# Designing a minibinder for a ferredoxin

A cysteine in a loop near the end of the chain marks the site studied here, on a ferredoxin from Sandaracinus amylolyticus. The binder is a helical protein of 76 residues. All structures and outcomes below are computed, so every statement about binding is a prediction, not a measurement.

Target, possibly one domain of the protein: MDSRVLTLCFVVLCACGGAPHRDLDDTFARIQVEEARIEHAATARDAHEECVMRAGACDEICDATSALCELARESEDRDALARCERAEARCRACGAEPACEEPPS

Starting binder: MTKEEVKEIFKEIKELVQGVTMYLIPFVKELAKKEGSKEARKEANKIASKIAAADIAMTGALDYLEEKILKELEKQ

Predicted starting complex, target first:
């Protein structure tokens, strides 16, 4: 077996042997991505008059909120949980608007 | 590759995404209209909302990727 192949296998095995850890900085970086999704979707909602597009923007806000809050709960960090609470409030505010049901015609 | 070329490529991709949405939403609503039931119209509205959500999510991801590429070009 070539020593270069053995070296690559050893490096891969060492990487696989360590348990993956998500540090708090990585968690907040991922939370910031979800917050950016929320802000983009909120901007899109404000830019659209069509009910279906506004409802779709709200679905995106709530999807990003769910992802953000999963990260926050896994971290158990106080600041991350506070961001989850604020995101949930934004999702709930979206859900307070009437559903887009078009009547027959 | 230049910044202007990157912007033009992403503009074209976003226009393709919009074209899919502009086709699918009326298509789903037309199917429900032909069936004629209130339940079909209600379901079509839910599906249209999901299509709109997907469009918004894709456009956001494209904007994020474009920003990253443009910033990398500035490092040269």
């Amino acid at each position: 077996m070539d020593s270069r192949v053995l070296t690559l296998c050893f490096v891969v095995l060492c990487a696989c042997g360590g348990a993956p850890h998500r540090d708090l900085d990585d968690t907040f970086a991922r939370i910031q991505v979800e917050e950016a999704r929320i802000e983009h979707a909120a901007t899109a909602r404000d830019a659209h008059e069509e009910c279906v597009m506004r409802a779709g923007a709200c679905d995106e806000i709530c999807d990003a909120t769910s992802a953000l809050c999963e990260l926050a709960r896994e971290s158990e960090d106080r600041d991350a949980l506070a961001r989850c609470e604020r995101a949930e409030a934004r999702c709930r505010a979206c859900g307070a608007e009437p559903a887009c049901e078009e009547p027959p015609s | 590759m230049t910044k202007e070329e990157v912007k033009e490529i992403f503009k074209e991709i976003k226009e393709l995404v919009q074209g899919v949405t502009m086709y699918l939403i009326p298509f789903v609503k037309e199917l429900a209209k032909k069936e004629g039931s209130k339940e079909a119209r209600k379901e079509a509205n839910k599906i249209a909302s999901k299509i709109a959500a997907a469009d918004i999510a894709m456009t956001g991801a494209l904007d994020y990727l474009e920003e990253k590429i443009l910033k990398e070009l500035e490092k040269q």

Each mutant is built from the working design, the best so far, and compared with it. The starting binder has no reliable modelled position on the target.

## 1. Lys29Arg and Ile56Ser

What follows from Lys29Arg in the binder's first helix and Ile56Ser in its second? The mutant comes out behind in the prediction and is dropped. One change keeps a positive charge and the other removes hydrophobic bulk, but neither design docks reliably, so contacts cannot explain the result.

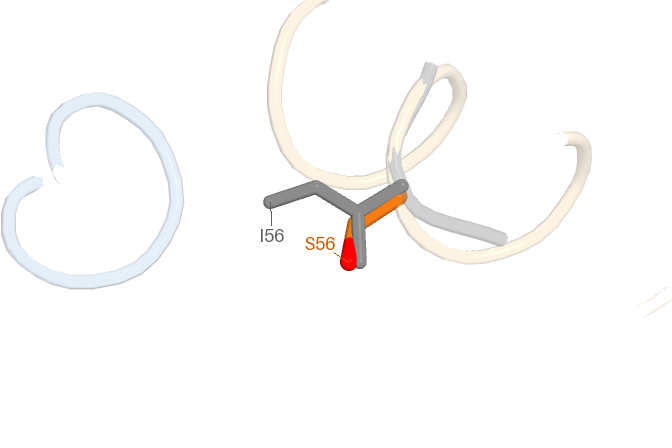
Ile56Ser, with the old binder overlaid on the new pose, in the scheme of old side chain gray, new orange and target blue, though no target residue is near enough to appear. These views use one predicted model apiece and draw its polar contacts as dashes; the text goes by what most predictions agree on, which may be fewer bonds.

## 2. Arg41Glu and Ala57Ile

How does the second helix take Arg41Glu with Ala57Ile? The calculation disfavors the pair, and the starting binder stays. Reversing a charge and adding a branched side chain leaves the placement uncertain, with no contacts to interpret.

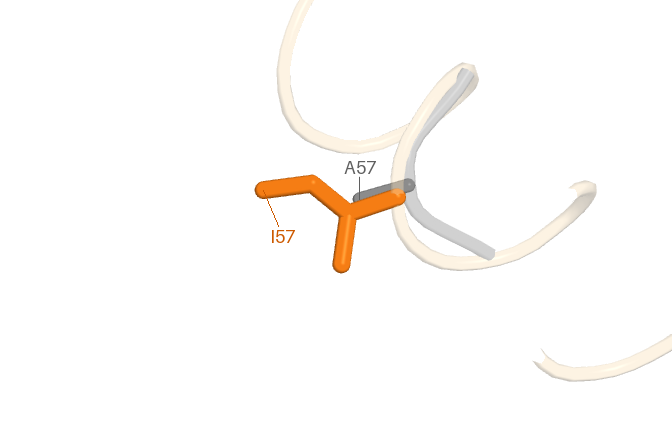
Ala57Ile, with the old binder overlaid on the new pose and no target residue within range.

## 3. Ala53Leu and Ile56Val

What if the same helix receives Ala53Leu and Ile56Val? This mutant is less likely to bind, by the model, and is set aside. Hydrophobic bulk shifts by about a helical turn, yet no dependable interface appears to show why that hurts.

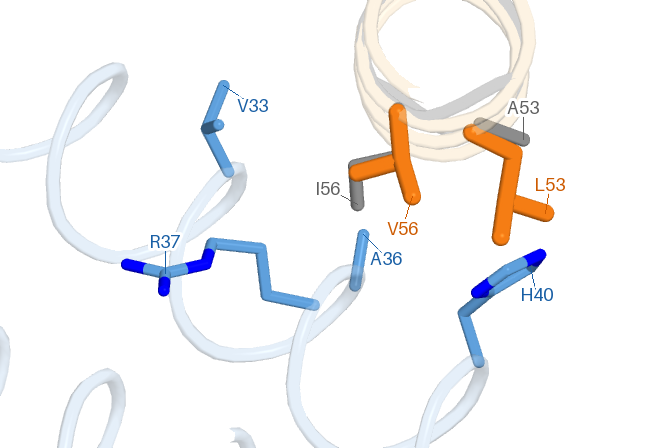
Ala53Leu and Ile56Val near target Val33, Ala36, Arg37 and His40, with the old binder overlaid on the new pose.

## 4. Ser49Tyr and Ala53Gly

How do Ser49Tyr and Ala53Gly fare together? They come out ahead in the prediction, and both enter the working design.

The binder now has a defined position. Its Tyr49 rests against target Val52, Ala55 and Cys100 and hydrogen-bonds to the Cys100 backbone, while its Gly53 grazes target Gly56 and Glu60. Plausibly the ring bridges helix and loop while glycine allows a close approach, but this mutant cannot apportion the credit.

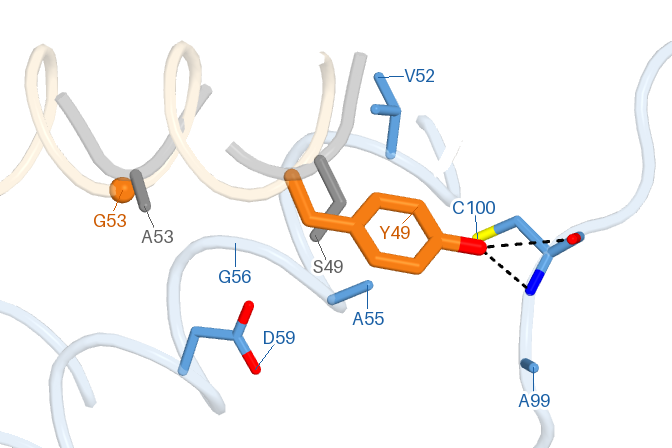
Ser49Tyr and Ala53Gly beside target Val52, Ala55, Gly56, Asp59 and Cys100.

## 5. Ala48Val and Ile56Leu

What is the effect of Ala48Val with Ile56Leu? The pair is predicted to be very damaging and is discarded.

In the working design, binder Ala48 brushes target Val52, and binder Ile56 nestles among target Ala41, Ala44, Met53 and Ala57. The mutant has no settled pose. Leucine is isoleucine's isomer but branches differently, so it may fit that patch poorly, or valine may crowd the interface.

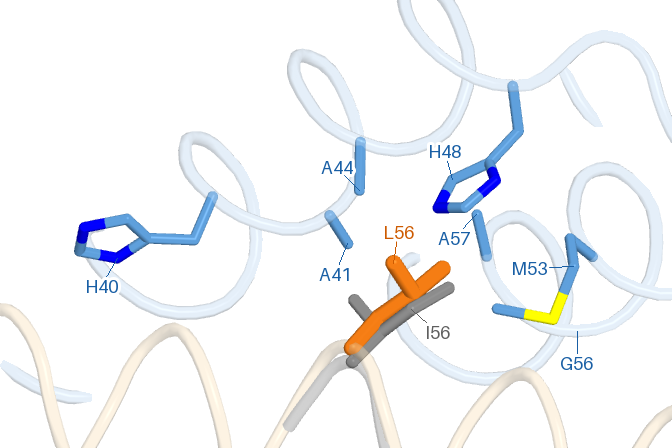
Ile56Leu, overlaid on the earlier pose, near target His40, Ala41, Ala44, Met53 and Ala57.

## 6. Ile25Leu and Ala52Phe

Where do Ile25Leu in the first helix and Ala52Phe in the second lead? The mutant falls far behind in the prediction, so neither is kept.

Binder Ile25 lies against target Val52 and binder Ala52 against target Met53, and reliable docking disappears with the changes. A phenyl ring may be too large where a methyl group already reaches the target, although the reshaped side chain at 25 could contribute.

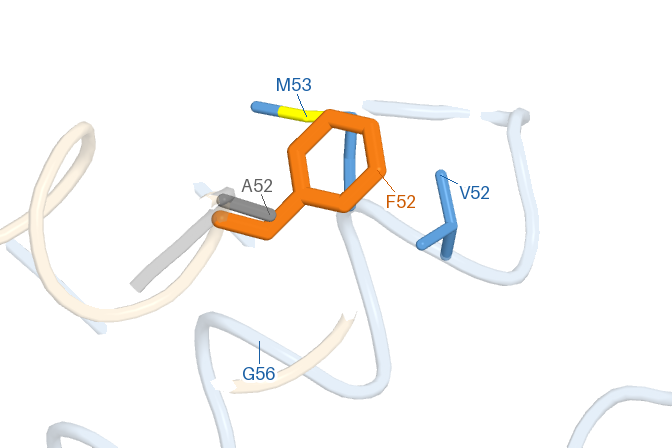
Ala52Phe, overlaid on the earlier pose, beside target Val52, Met53 and Gly56.

## 7. Ala57Lys

What does Ala57Lys do on its own? It is expected to hurt, and the working design stands.

Binder Ala57 only skims target Glu60. Lysine might seem a natural partner for that acid, but target Arg37 is also nearby, and the mutant's placement becomes uncertain. The contacts give no firm explanation.

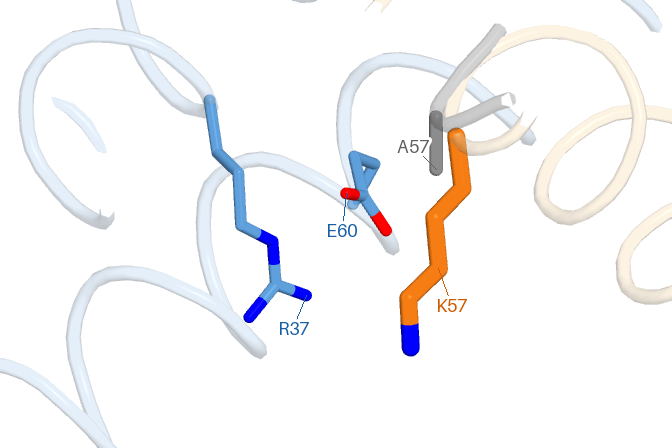
Ala57Lys with target Arg37 and Glu60.

## 8. Lys50Glu and Ile56Gln

How does the model judge Lys50Glu with Ile56Gln? It strongly disfavors them, and both are dropped.

Binder Lys50 sits at the edge of target Asp63, where glutamate would bring like charges together. Glutamine at binder position 56 would put a polar amide among the target's alanines and Met53. Either mismatch could account for the loss of a dependable pose.

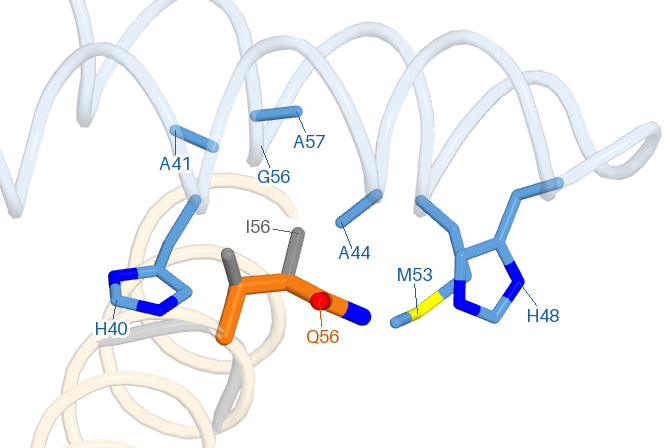
Ile56Gln, overlaid on the earlier pose, near target His40, Ala41, Ala44, Met53 and Ala57.

## 9. Gly60Leu

What happens with Gly60Leu, further along the second helix? The mutant is much less likely to bind, by the model, so glycine stays.

Binder Gly60 lightly touches target His40, and with leucine the binder no longer docks convincingly. Since this change comes alone, the loss belongs to it. The likely reason is too little room for a bulky side chain.

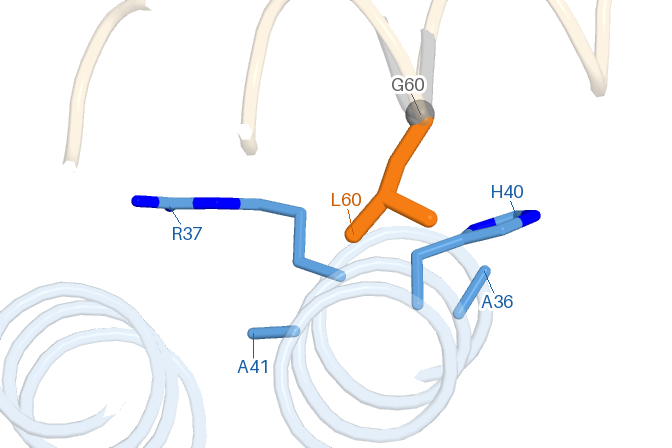
Gly60Leu, overlaid on the earlier pose, near target Ala36, Arg37, His40 and Ala41.

## 10. Lys29Tyr

How does the first helix respond to Lys29Tyr? The change is predicted to be highly advantageous and joins the working design.

Binder Lys29 has no steady partner on the target, whereas tyrosine leans on target Val52. Binder Ala52 gains contact with that valine too. The ring probably helps enclose a hydrophobic side chain that a flexible, charged lysine leaves exposed.

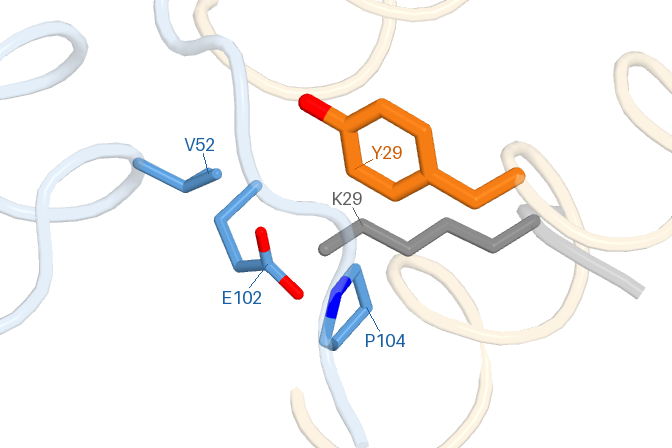
Lys29Tyr with target Val52, Glu102 and Pro104.

## 11. Ala52Leu and Thr59Tyr

What comes of Ala52Leu with Thr59Tyr? The calculation heavily disfavors this mutant, and it is not carried forward.

Binder Ala52 fits against target Val52 and Met53, while binder Thr59 just reaches target His40. Enlarging both leaves no trustworthy pose. Crowding at position 52 would agree with the phenylalanine mutant, but both results involve a second change.

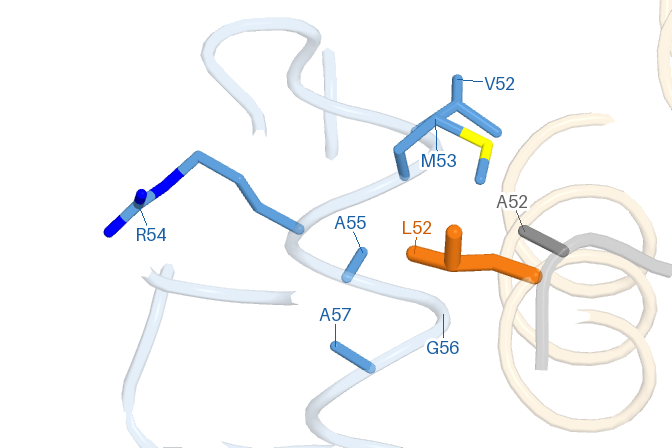
Ala52Leu, overlaid on the earlier pose, against the target stretch from Val52 to Ala57.

## 12. Tyr49Phe and Lys50Asn

What about the neighboring changes Tyr49Phe and Lys50Asn? They are expected to hurt badly, and the working design is unchanged.

Phenylalanine lacks the hydroxyl with which binder Tyr49 can bond to the backbone of target Cys100. Neutral asparagine cannot reproduce the salt bridges that binder Lys50 now makes with target Asp59 and Asp63. Either loss could explain why the docking becomes unreliable.

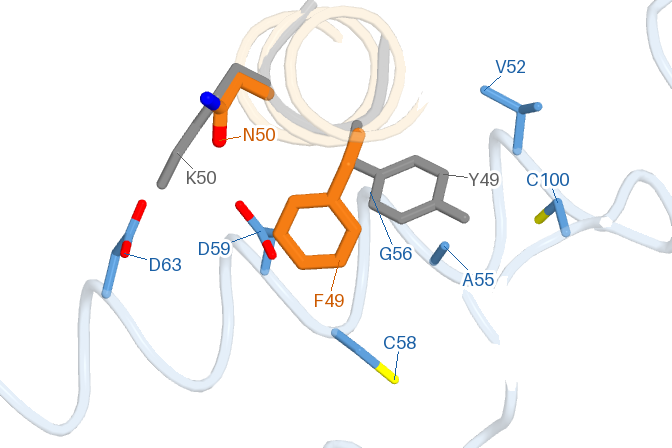
Tyr49Phe and Lys50Asn, overlaid on the earlier pose, near target Val52, Ala55, Asp59, Asp63 and Cys100.

## 13. Gly53Ala and Ile56Thr

How do Gly53Ala and Ile56Thr compare with the working design? They come out far behind in the prediction and are discarded.

Alanine adds a methyl where binder Gly53 passes close to target Gly56 and Glu60. Binder Ile56 bonds through its backbone to target His40, which threonine could also do, but threonine offers less nonpolar surface to the alanines and Met53. No clear pose remains to separate these possibilities.

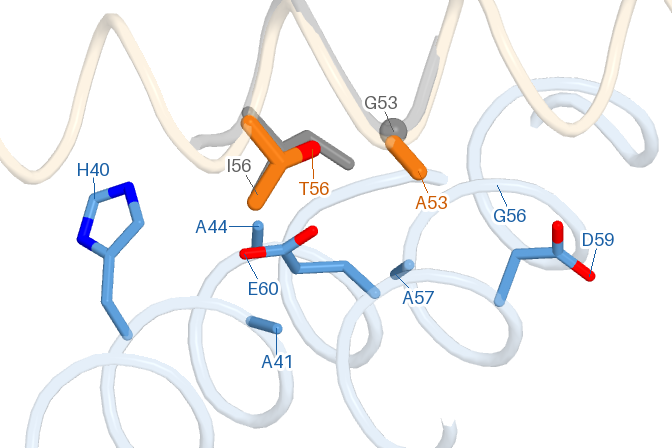
Gly53Ala and Ile56Thr, overlaid on the earlier pose, near target His40, Ala41, Ala44, Gly56 and Glu60.

## 14. Pro26Asp and Ala57Lys

What results when Pro26Asp in the first helix accompanies Ala57Lys? The mutant is more likely to bind, by the model, and becomes the working design.

Binder position 26 has no steady target contact either way, though removing proline may regularize the helix. Binder Lys57 lies along target Glu60 and Arg37, despite sharing the arginine's charge, and binder Ala52 loses touch with target Val52. Ala57Lys alone was disfavored before Tyr29 arrived, so the gain could reflect Asp26, the new background or a combination.

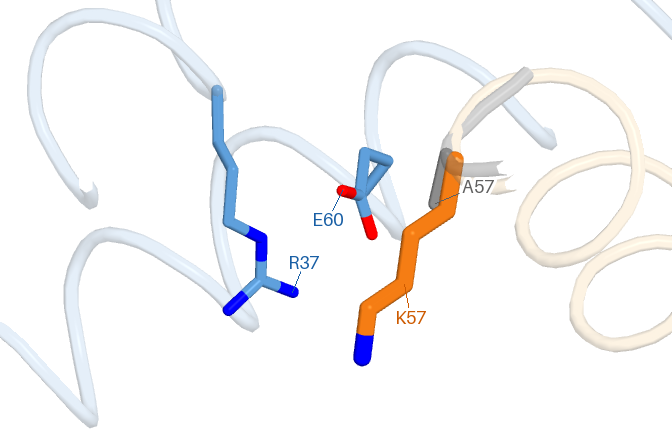
Ala57Lys alongside target Arg37 and Glu60.

## 15. Arg41Glu and Gly53Ser

What do Arg41Glu and Gly53Ser bring? The pair is predicted to be severely damaging and is left behind.

Binder Arg41 hydrogen-bonds to the backbone of target Cys100 and Glu101 and rests on Glu102. Glutamate, poorly matched to that acidic loop, makes no lasting contact. Binder Ser53 presses on target Gly56 and binder Ile56 picks up target Glu60, but the binder's Asn45 releases target Cys100 and its Lys50 releases target Asp59. Charge reversal, crowding or both may be responsible.

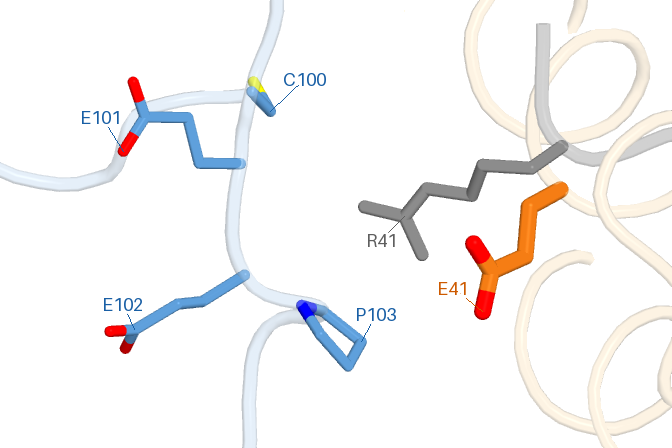
Arg41Glu beside target Cys100, Glu101, Glu102 and Pro103.

## 16. Tyr49His

How does Tyr49His fare alone? The calculation strongly disfavors it, so tyrosine stays.

Histidine still meets target Val52 and Ala55 but loses both the packing and the hydrogen bond with Cys100. Binder Arg41 also loses its bonds to the loop, and binder Lys50 its packing on target Asp59, although binder Tyr29 gains target Pro103. Tyrosine's longer reach appears to secure the loop for other residues as well.

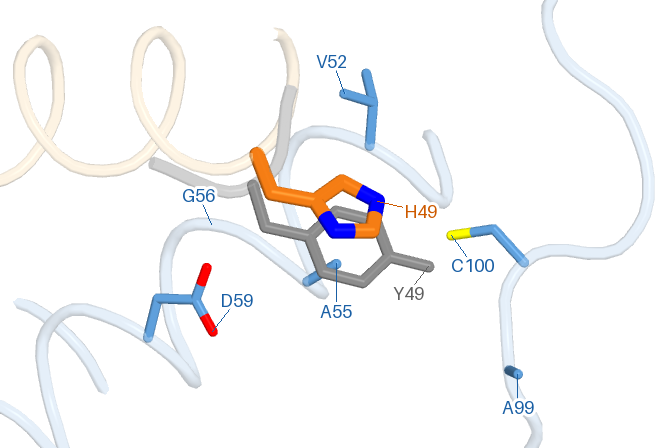
Tyr49His near target Val52, Ala55, Ala99 and Cys100.

## 17. Tyr29Leu

What is the outcome of Tyr29Leu? The mutant is far less likely to bind, by the model, and is not kept.

Binder Tyr29 now only grazes target Val52, and leucine has no steady contact at all. Binder Ala52 regains that valine, but binder Arg41 loses its loop hydrogen bonds and binder Lys50 its packing on target Asp59. So light a contact hardly explains so large a drop; the ring may support the surrounding arrangement.

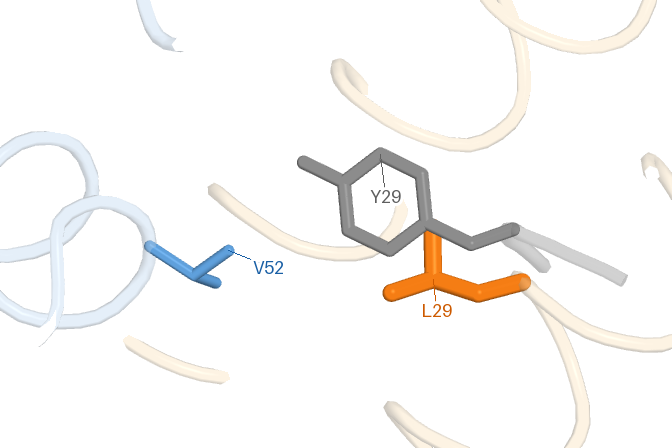
Tyr29Leu with target Val52.

## What this target wants

The best design is mutant 14, carrying Pro26Asp, Lys29Tyr, Ser49Tyr, Ala53Gly and Ala57Lys. It comes out far ahead of the start in the prediction, with a confidently modelled interface.

Final binder: MTKEEVKEIFKEIKELVQGVTMYLIDFVYELAKKEGSKEARKEANKIAYKIAGADIKMTGALDYLEEKILKELEKQ

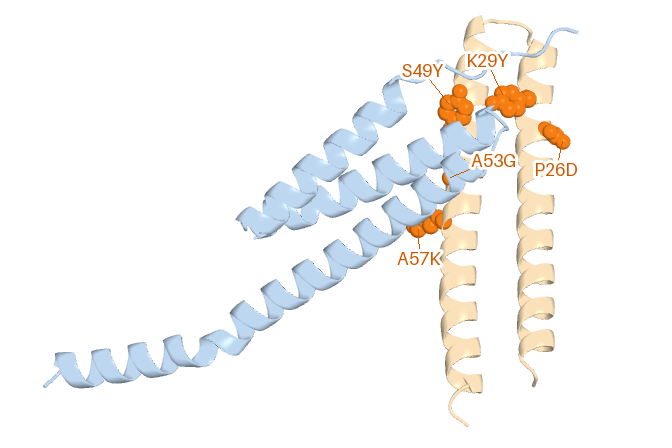
The final complex, with the target pale blue, the binder pale orange and side chains that differ from the start as orange spheres.

The predictions favor tyrosine at binder position 49, spanning target Val52, Ala55 and Cys100, and another at 29, where it outperforms lysine and leucine. Binder Arg41 and Asn45 supply hydrogen bonds to the target loop's backbone, and binder Lys50 supplies a positive charge for target Asp59 and Asp63.

The modelled hydrophobic contacts come from binder Ile25 on target Val52, binder Ala52 on target Met53, and binder Ile56 among target Ala41, Ala44, Met53 and Ala57. Every replacement of Ile56 is disfavored, though always alongside another change. Binder Asp26 and Lys57 are supported only as a pair.

The calculations argue most directly against bulk at binder position 60 and a shorter ring at 49. Less directly, they favor keeping binder positions 48, 52 and 53 small, and avoiding acids at 41 and 50, which face the target's own negative charges.